# Substitutions in a helical minibinder against a cyclophilin-like domain

The surface this binder covers is a patch of strands, loops and short helices on a cyclophilin-like domain-containing protein from Oceanospirillales. It offers acidic and aromatic side chains, along with a largely polar loop.

Target sequence: MRLVRAHLNALGIAMMLIPGIALSANPDTMEKTHTMNIVFDAGDQQIPATLEDSAAGRAFADMLPLTLELEDFGGGVEKIADLPTSLPDETASKGMKPAAGDITYYAPWGNLAIFRKGFKHASGLVRLGQFDADFSAIDRSGPIEVTIKRAE

The 69-residue starting binder: SEARRRRLRRRLEGALGRLRRRVERGEAVVGARIVAALIEAGASDYHLLVVLRPIEVEALDRERARREQ

The predicted pose of the binder on its target:
Amino acid sequence: MRLVRAHLNALGIAMMLIPGIALSANPDTMEKTHTMNIVFDAGDQQIPATLEDSAAGRAFADMLPLTLELEDFGGGVEKIADLPTSLPDETASKGMKPAAGDITYYAPWGNLAIFRKGFKHASGLVRLGQFDADFSAIDRSGPIEVTIKRAE
Amino acid sequence: SEARRRRLRRRLEGALGRLRRRVERGEAVVGARIVAALIEAGASDYHLLVVLRPIEVEALDRERARREQ
Repeated sequence: MRLVRAHLNALGIAMMLIPGIALSANPDTMEKTHTMNIVFDAGDQQIPATLEDSAAGRAFADMLPLTLELEDFGGGVEKIADLPTSLPDETASKGMKPAAGDITYYAPWGNLAIFRKGFKHASGLVRLGQFDADFSAIDRSGPIEVTIKRAE
Repeated sequence: SEARRRRLRRRLEGALGRLRRRVERGEAVVGARIVAALIEAGASDYHLLVVLRPIEVEALDRERARREQ
């Protein structure tokens, strides 16, 4: 729920001389709802997630599907895995304050970082998205192999 | 796998280099001492990275805070 698709609303066509609705009927200016829905397949659990419509989120979606071994990091705070290529990191210097269920990228190391718990604000982190459902198959100790793919 | 171990070692070397440069500027000294003790104790590359990450994040956060003042 905290992930919001960016919307650019097309303007209406002005069909009236009295206070009418201004309407642009140009289909090229209509916002397309870009589906950034993905799934983490953890074997016995298929966990839906939503990626942000950002440069980093789009670049991550473009490298799917990926099979990664998620490993514990930070004493149970997060799960991490290397990514095959770098993601856009323009917002890394700004950082973010991660929360449980956040899917992020730590730019200095080039790794995916899934947070199991909240953590203090951290420069270097780029938000990619968040899980939309219970992620208990990932939110546990021990390495786990996941396949990440676009939903439909 | 061997490729994974090489990436892990490369990541560690990068993180240690960045830490050393911060120490040369008088920063992150306590964190550097902790890392040095773990190296002396024979900690694995993975374990060193687990410790290094929060040290690096703290240093980056302090750097950002200074720039925003």

All structures and binding outcomes here are computed, and none of the binders has been made or assayed.

At the start, arginines on binder helix 1 pair with the target's Glu71 and Asp82, while helix 3 crosses the target's Phe73, Tyr106 and Trp109 and reaches its Ser123 loop. Each round makes a substitution in the parent, meaning the best design so far, and is judged against it.

## Round 1: threonine in place of His47

The binder's His47, on helix 3, has no steady contact with the target. With threonine there, the design is predicted to bind better and becomes the parent. Thr47 makes no lasting contact either, so the contacts do not explain the gain.

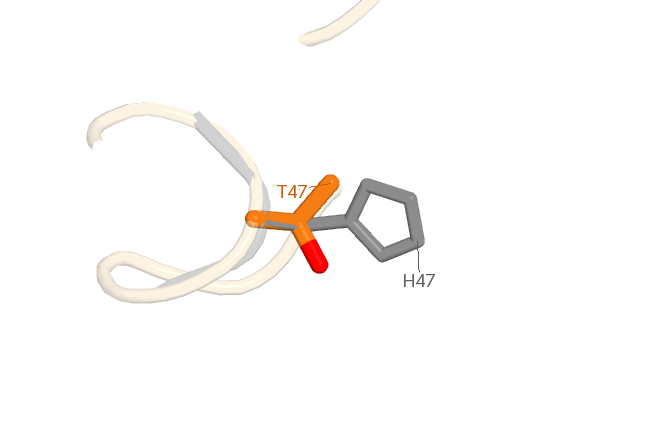
Threonine (orange) in place of His47 (gray), with the old binder laid onto the new pose; target residues, blue in other close-ups, are too distant to appear. Dashes in these pictures mark polar contacts in a single prediction; the text counts only contacts that most of the models share.

## Round 2: glutamate in place of Val30

Val30 sits on binder helix 2 without a regular target partner. The glutamate variant scores far below the parent and cannot be placed reliably on the target. A charge here may disturb the packing of the binder's own helices.

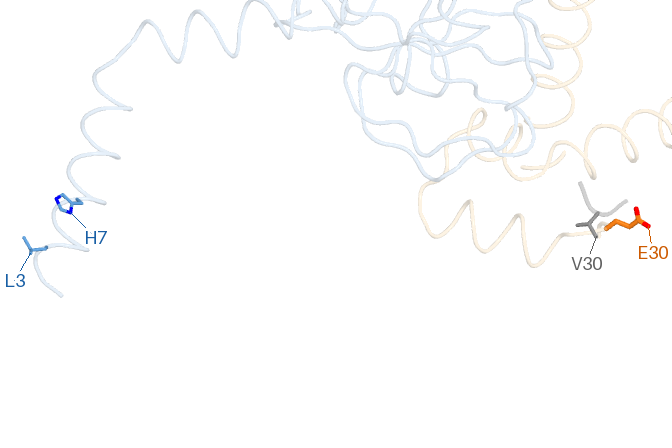
Glutamate in place of Val30, with the target's Leu3 and His7.

## Round 3: lysine in place of Arg21

On binder helix 1, Arg21 holds no steady target contact. Lysine scores about level with the parent, so arginine stays. Lys21 also finds no partner, and although the binder's Arg18 gains a hydrogen bond to the backbone of target Pro108, it brings no evident advantage.

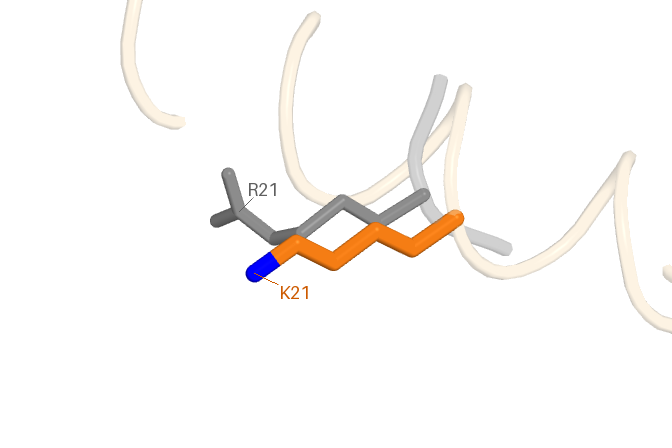
Lysine in place of Arg21, with no target residue near enough to draw.

## Round 4: phenylalanine in place of Val30

The binder's Val30, still without a target partner, now becomes aromatic. Predicted binding is far worse, and the binder's placement is uncertain. Since a charged and a hydrophobic replacement both fare badly, the fold may need a compact side chain here.

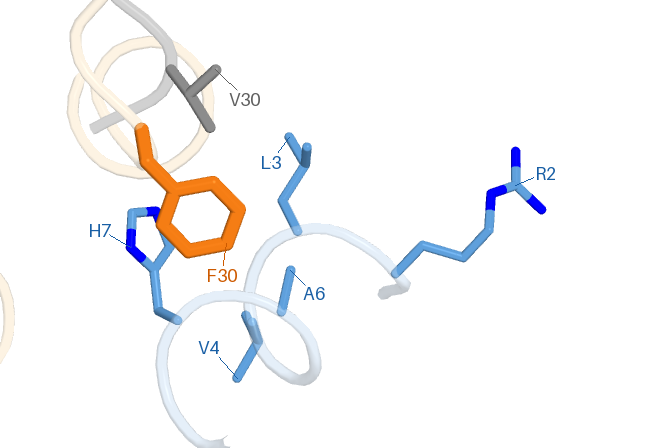
Phenylalanine in place of Val30, laid onto the parent's pose near target Leu3, Val4 and His7.

## Round 5: aspartate in place of Ala15

Ala15, on binder helix 1, just grazes the target's Trp109. Aspartate scores far below it, and no dependable complex emerges. A carboxylate beside the indole ring would probably lose water without gaining a compensating partner.

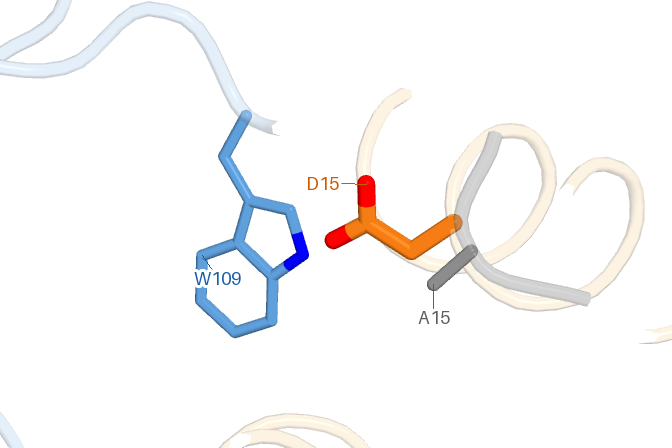
Aspartate in place of Ala15, laid onto the parent's pose beside target Trp109.

## Round 6: asparagine in place of Glu58

Glu58 lies on binder helix 3 and makes no consistent target contact. The asparagine variant is predicted to bind worse, even though Asn58 forms a hydrogen bond with the target's Lys120. Asparagine suits helices less well than glutamate, a cost that may outweigh the new bond.

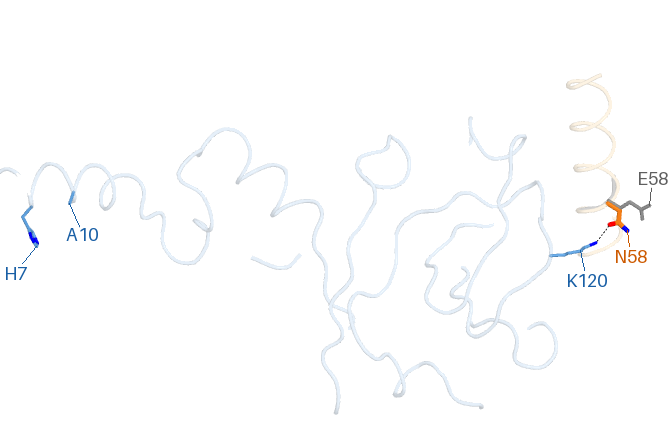
Asparagine in place of Glu58, with the target's His7, Ala10 and Lys120.

## Round 7: glutamate in place of Arg7

In the current parent, Arg7 of binder helix 1 forms a salt bridge with target Glu71. Reversing its charge gives a design that scores far below the parent and has no well-defined position on the target. Repulsion from the target's Glu69, Glu71 and Asp82 is the likely cause.

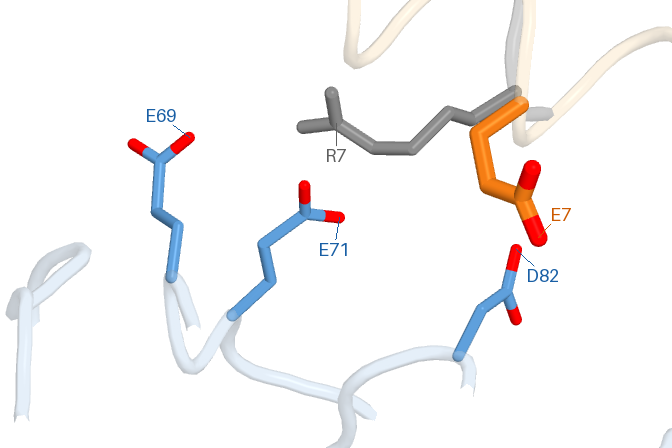
Glutamate in place of Arg7, laid onto the parent's pose with target Glu69, Glu71 and Asp82.

## Round 8: aspartate in place of Glu56

From binder helix 3, Glu56 hydrogen-bonds to the target's Tyr106 and Trp109 and rests against its Pro108. With aspartate, the design is predicted to bind far worse, and its docking becomes unreliable. Aspartate keeps the charge but is one methylene shorter, which suggests that reach matters.

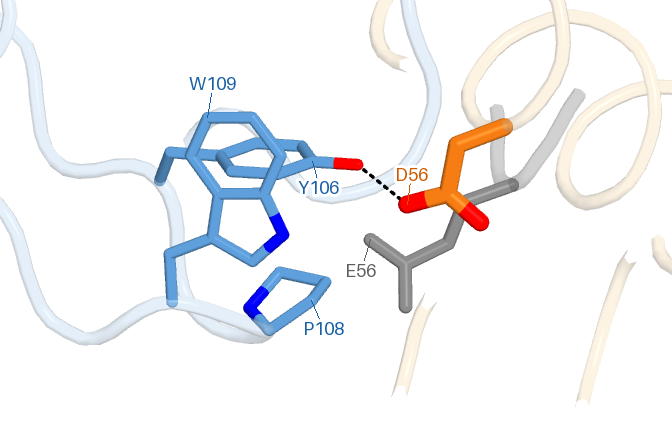
Aspartate in place of Glu56, with the target's Tyr106, Pro108 and Trp109.

## Round 9: phenylalanine in place of Tyr46

Tyr46, on binder helix 3, leans on target Phe73 and hydrogen-bonds to the backbone of target Gly74. Phenylalanine scores far below tyrosine, leaving the complex ill defined. Only the hydroxyl is removed, so its hydrogen bond probably helps anchor this end of the helix.

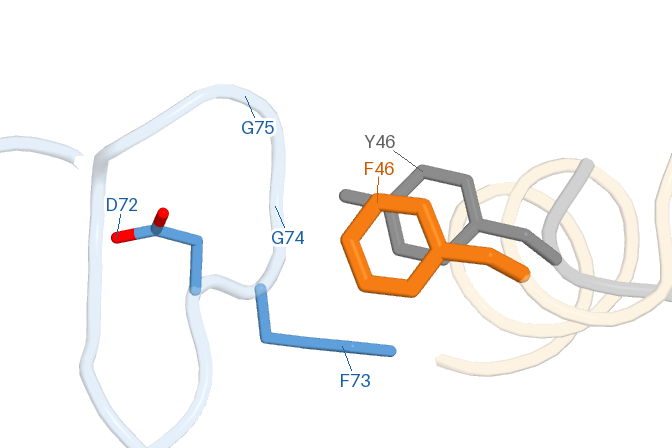
Phenylalanine in place of Tyr46, with the target's Asp72, Phe73, Gly74 and Gly75.

## Round 10: leucine in place of Arg53

Arg53, on binder helix 3, lies against the target's Phe73, Tyr106 and Trp109 and forms a salt bridge with its Glu78. Leucine is predicted to bind far worse, with no trustworthy placement. It could plausibly touch the rings, but it lacks the length and charge to pair with Glu78.

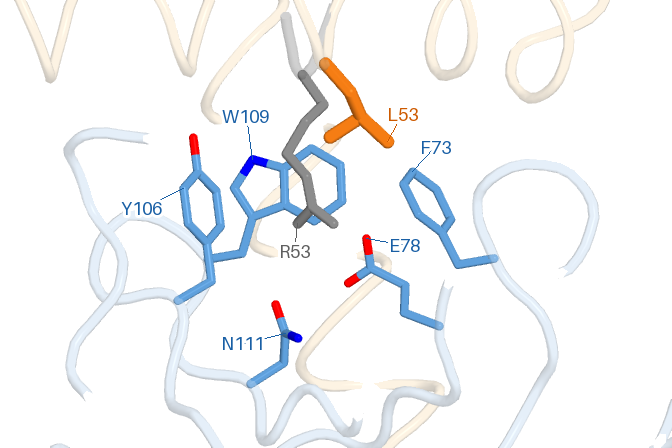
Leucine in place of Arg53, laid onto the parent's pose among target Phe73, Glu78, Tyr106 and Trp109.

## Round 11: phenylalanine in place of Arg53

A ring now replaces the binder's Arg53 among the same target aromatics and Glu78. This variant also scores far below the parent, and how it would sit is unclear. A flat hydrophobic face apparently cannot stand in for the charged guanidinium group.

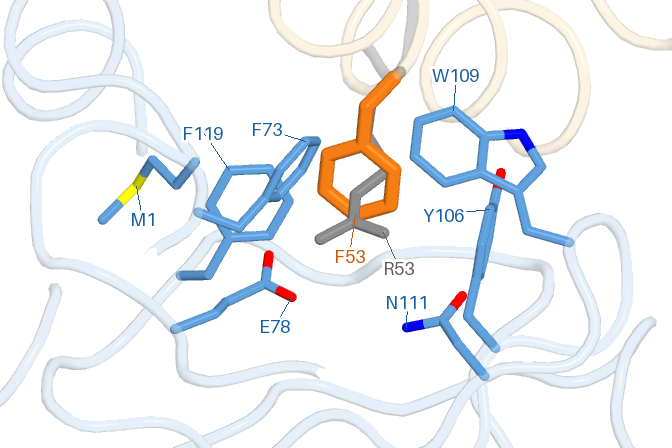
Phenylalanine in place of Arg53, with target residues including Phe73, Glu78, Tyr106 and Trp109.

## Round 12: alanine in place of Pro54

Pro54 sits within binder helix 3 and has no steady target contact. The alanine variant scores far above the parent and takes over that role, carrying Thr47 with it. Ala54 gains no contact itself, but the binder shifts and its Arg11 adds a salt bridge to target Glu71. Proline lacks the backbone amide hydrogen that helices use for bonding, so alanine probably makes this helix more regular.

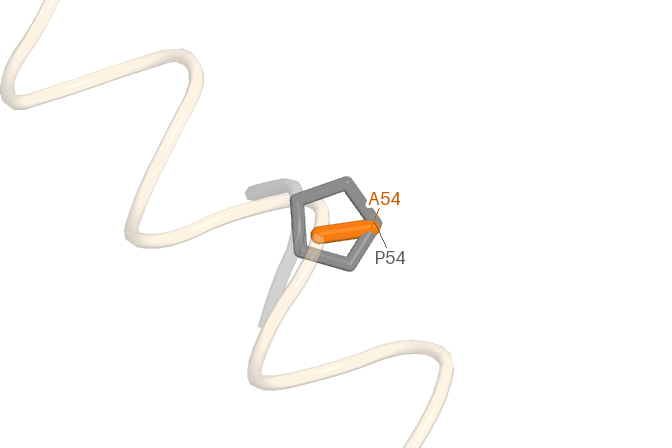
Alanine in place of Pro54, with no target residue close enough to show.

## Round 13: tyrosine in place of Arg53

In the new parent, binder Arg53 still engages target Phe73, Tyr106, Trp109 and Glu78. Predicted binding is far worse with tyrosine, and no convincing arrangement is found. A ring with a hydroxyl seems no substitute for a positive charge.

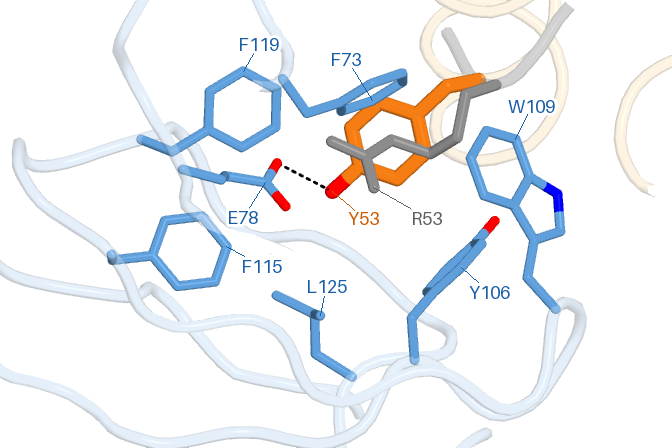
Tyrosine in place of Arg53, with target residues including Phe73, Glu78, Tyr106 and Trp109.

## Round 14: glutamate in place of Arg53

This substitution reverses the charge that binder Arg53 presents to target Glu78 and the neighboring rings. The design scores far below the parent, with no settled position. Repulsion may contribute, but every replacement tried here removes the cation, which points to the salt bridge and perhaps to cation–π attraction.

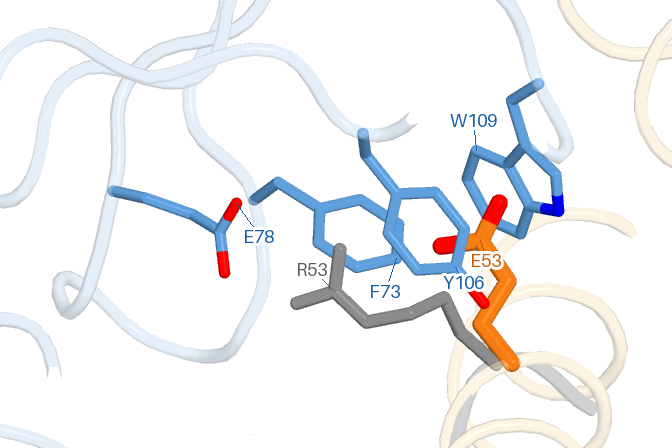
Glutamate in place of Arg53, laid onto the parent's pose with target Phe73, Glu78, Tyr106 and Trp109.

## Round 15: asparagine in place of Arg11

Arg11, on binder helix 1, forms salt bridges with target Glu71 and Asp82 and rests on target Trp109. The asparagine variant is predicted to bind worse. Asn11 only brushes Asp82, the binder moves, and its Leu49 loses contact with target Phe73. A short, neutral side chain presumably cannot span the acidic patch.

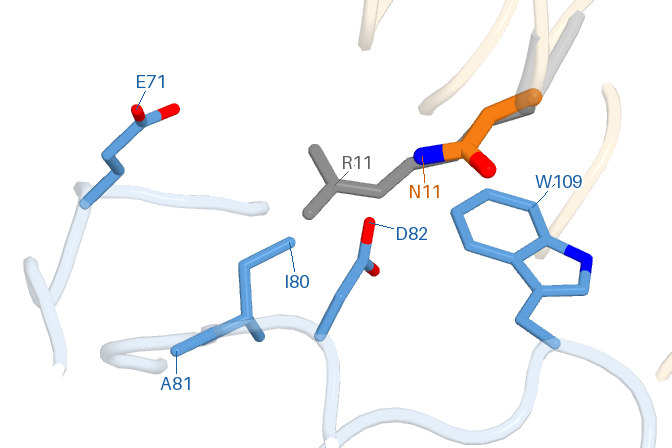
Asparagine in place of Arg11, with target residues including Glu71, Asp82 and Trp109.

## Round 16: glutamine in place of Leu60

Leu60, on binder helix 3, sits against target Ser123. Glutamine scores far below leucine. Gln60 keeps that contact and adds a hydrogen bond to the Ser123 backbone, but the binder shifts and its Glu56 no longer rests against target Pro108. The new bond may come at the expense of the wider fit.

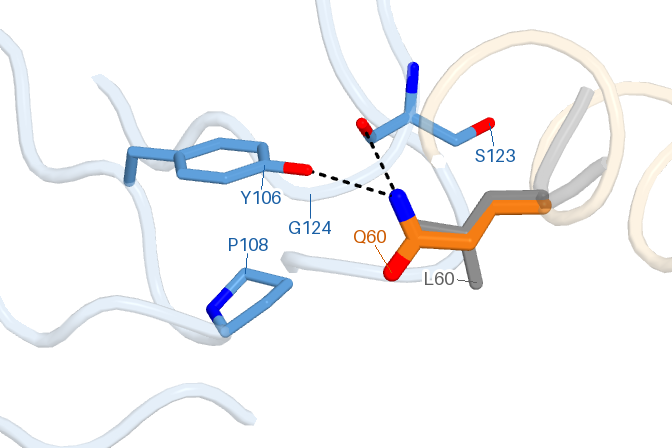
Glutamine in place of Leu60, with the target's Tyr106, Pro108, Ser123 and Gly124.

## The final design and what the target wants

The best design carries threonine in place of His47 and alanine in place of Pro54, and is predicted to bind far better than the starting binder.

Final sequence: SEARRRRLRRRLEGALGRLRRRVERGEAVVGARIVAALIEAGASDYTLLVVLRAIEVEALDRERARREQ

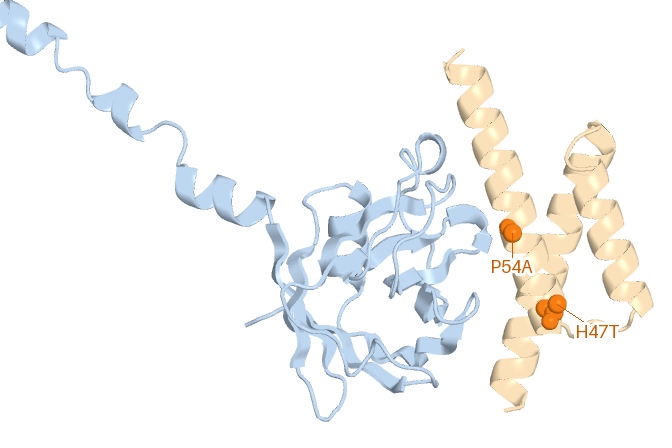
The final complex, with the target pale blue, the binder pale orange, and binder Thr47 and Ala54 as orange spheres.

The predictions favor arginines at binder positions 7 and 11, facing the target's acidic strands. On helix 3 they favor tyrosine with its hydroxyl at 46, arginine at 53 between the target's aromatics and Glu78, the full reach of glutamate at 56, and leucine at 60. The binder's Arg4, Arg10, Leu49, Val50, Val57, Asp61 and Arg64 complete the modelled interface, though no round varies them.

Outside the direct contacts, the predictions favor binder Val30, Thr47 and the helix-friendly Ala54 and Glu58. They disfavor proline at 54, acidic side chains at 7, 15 or 53, and new hydrogen bonds that appear to cost helix stability or existing packing.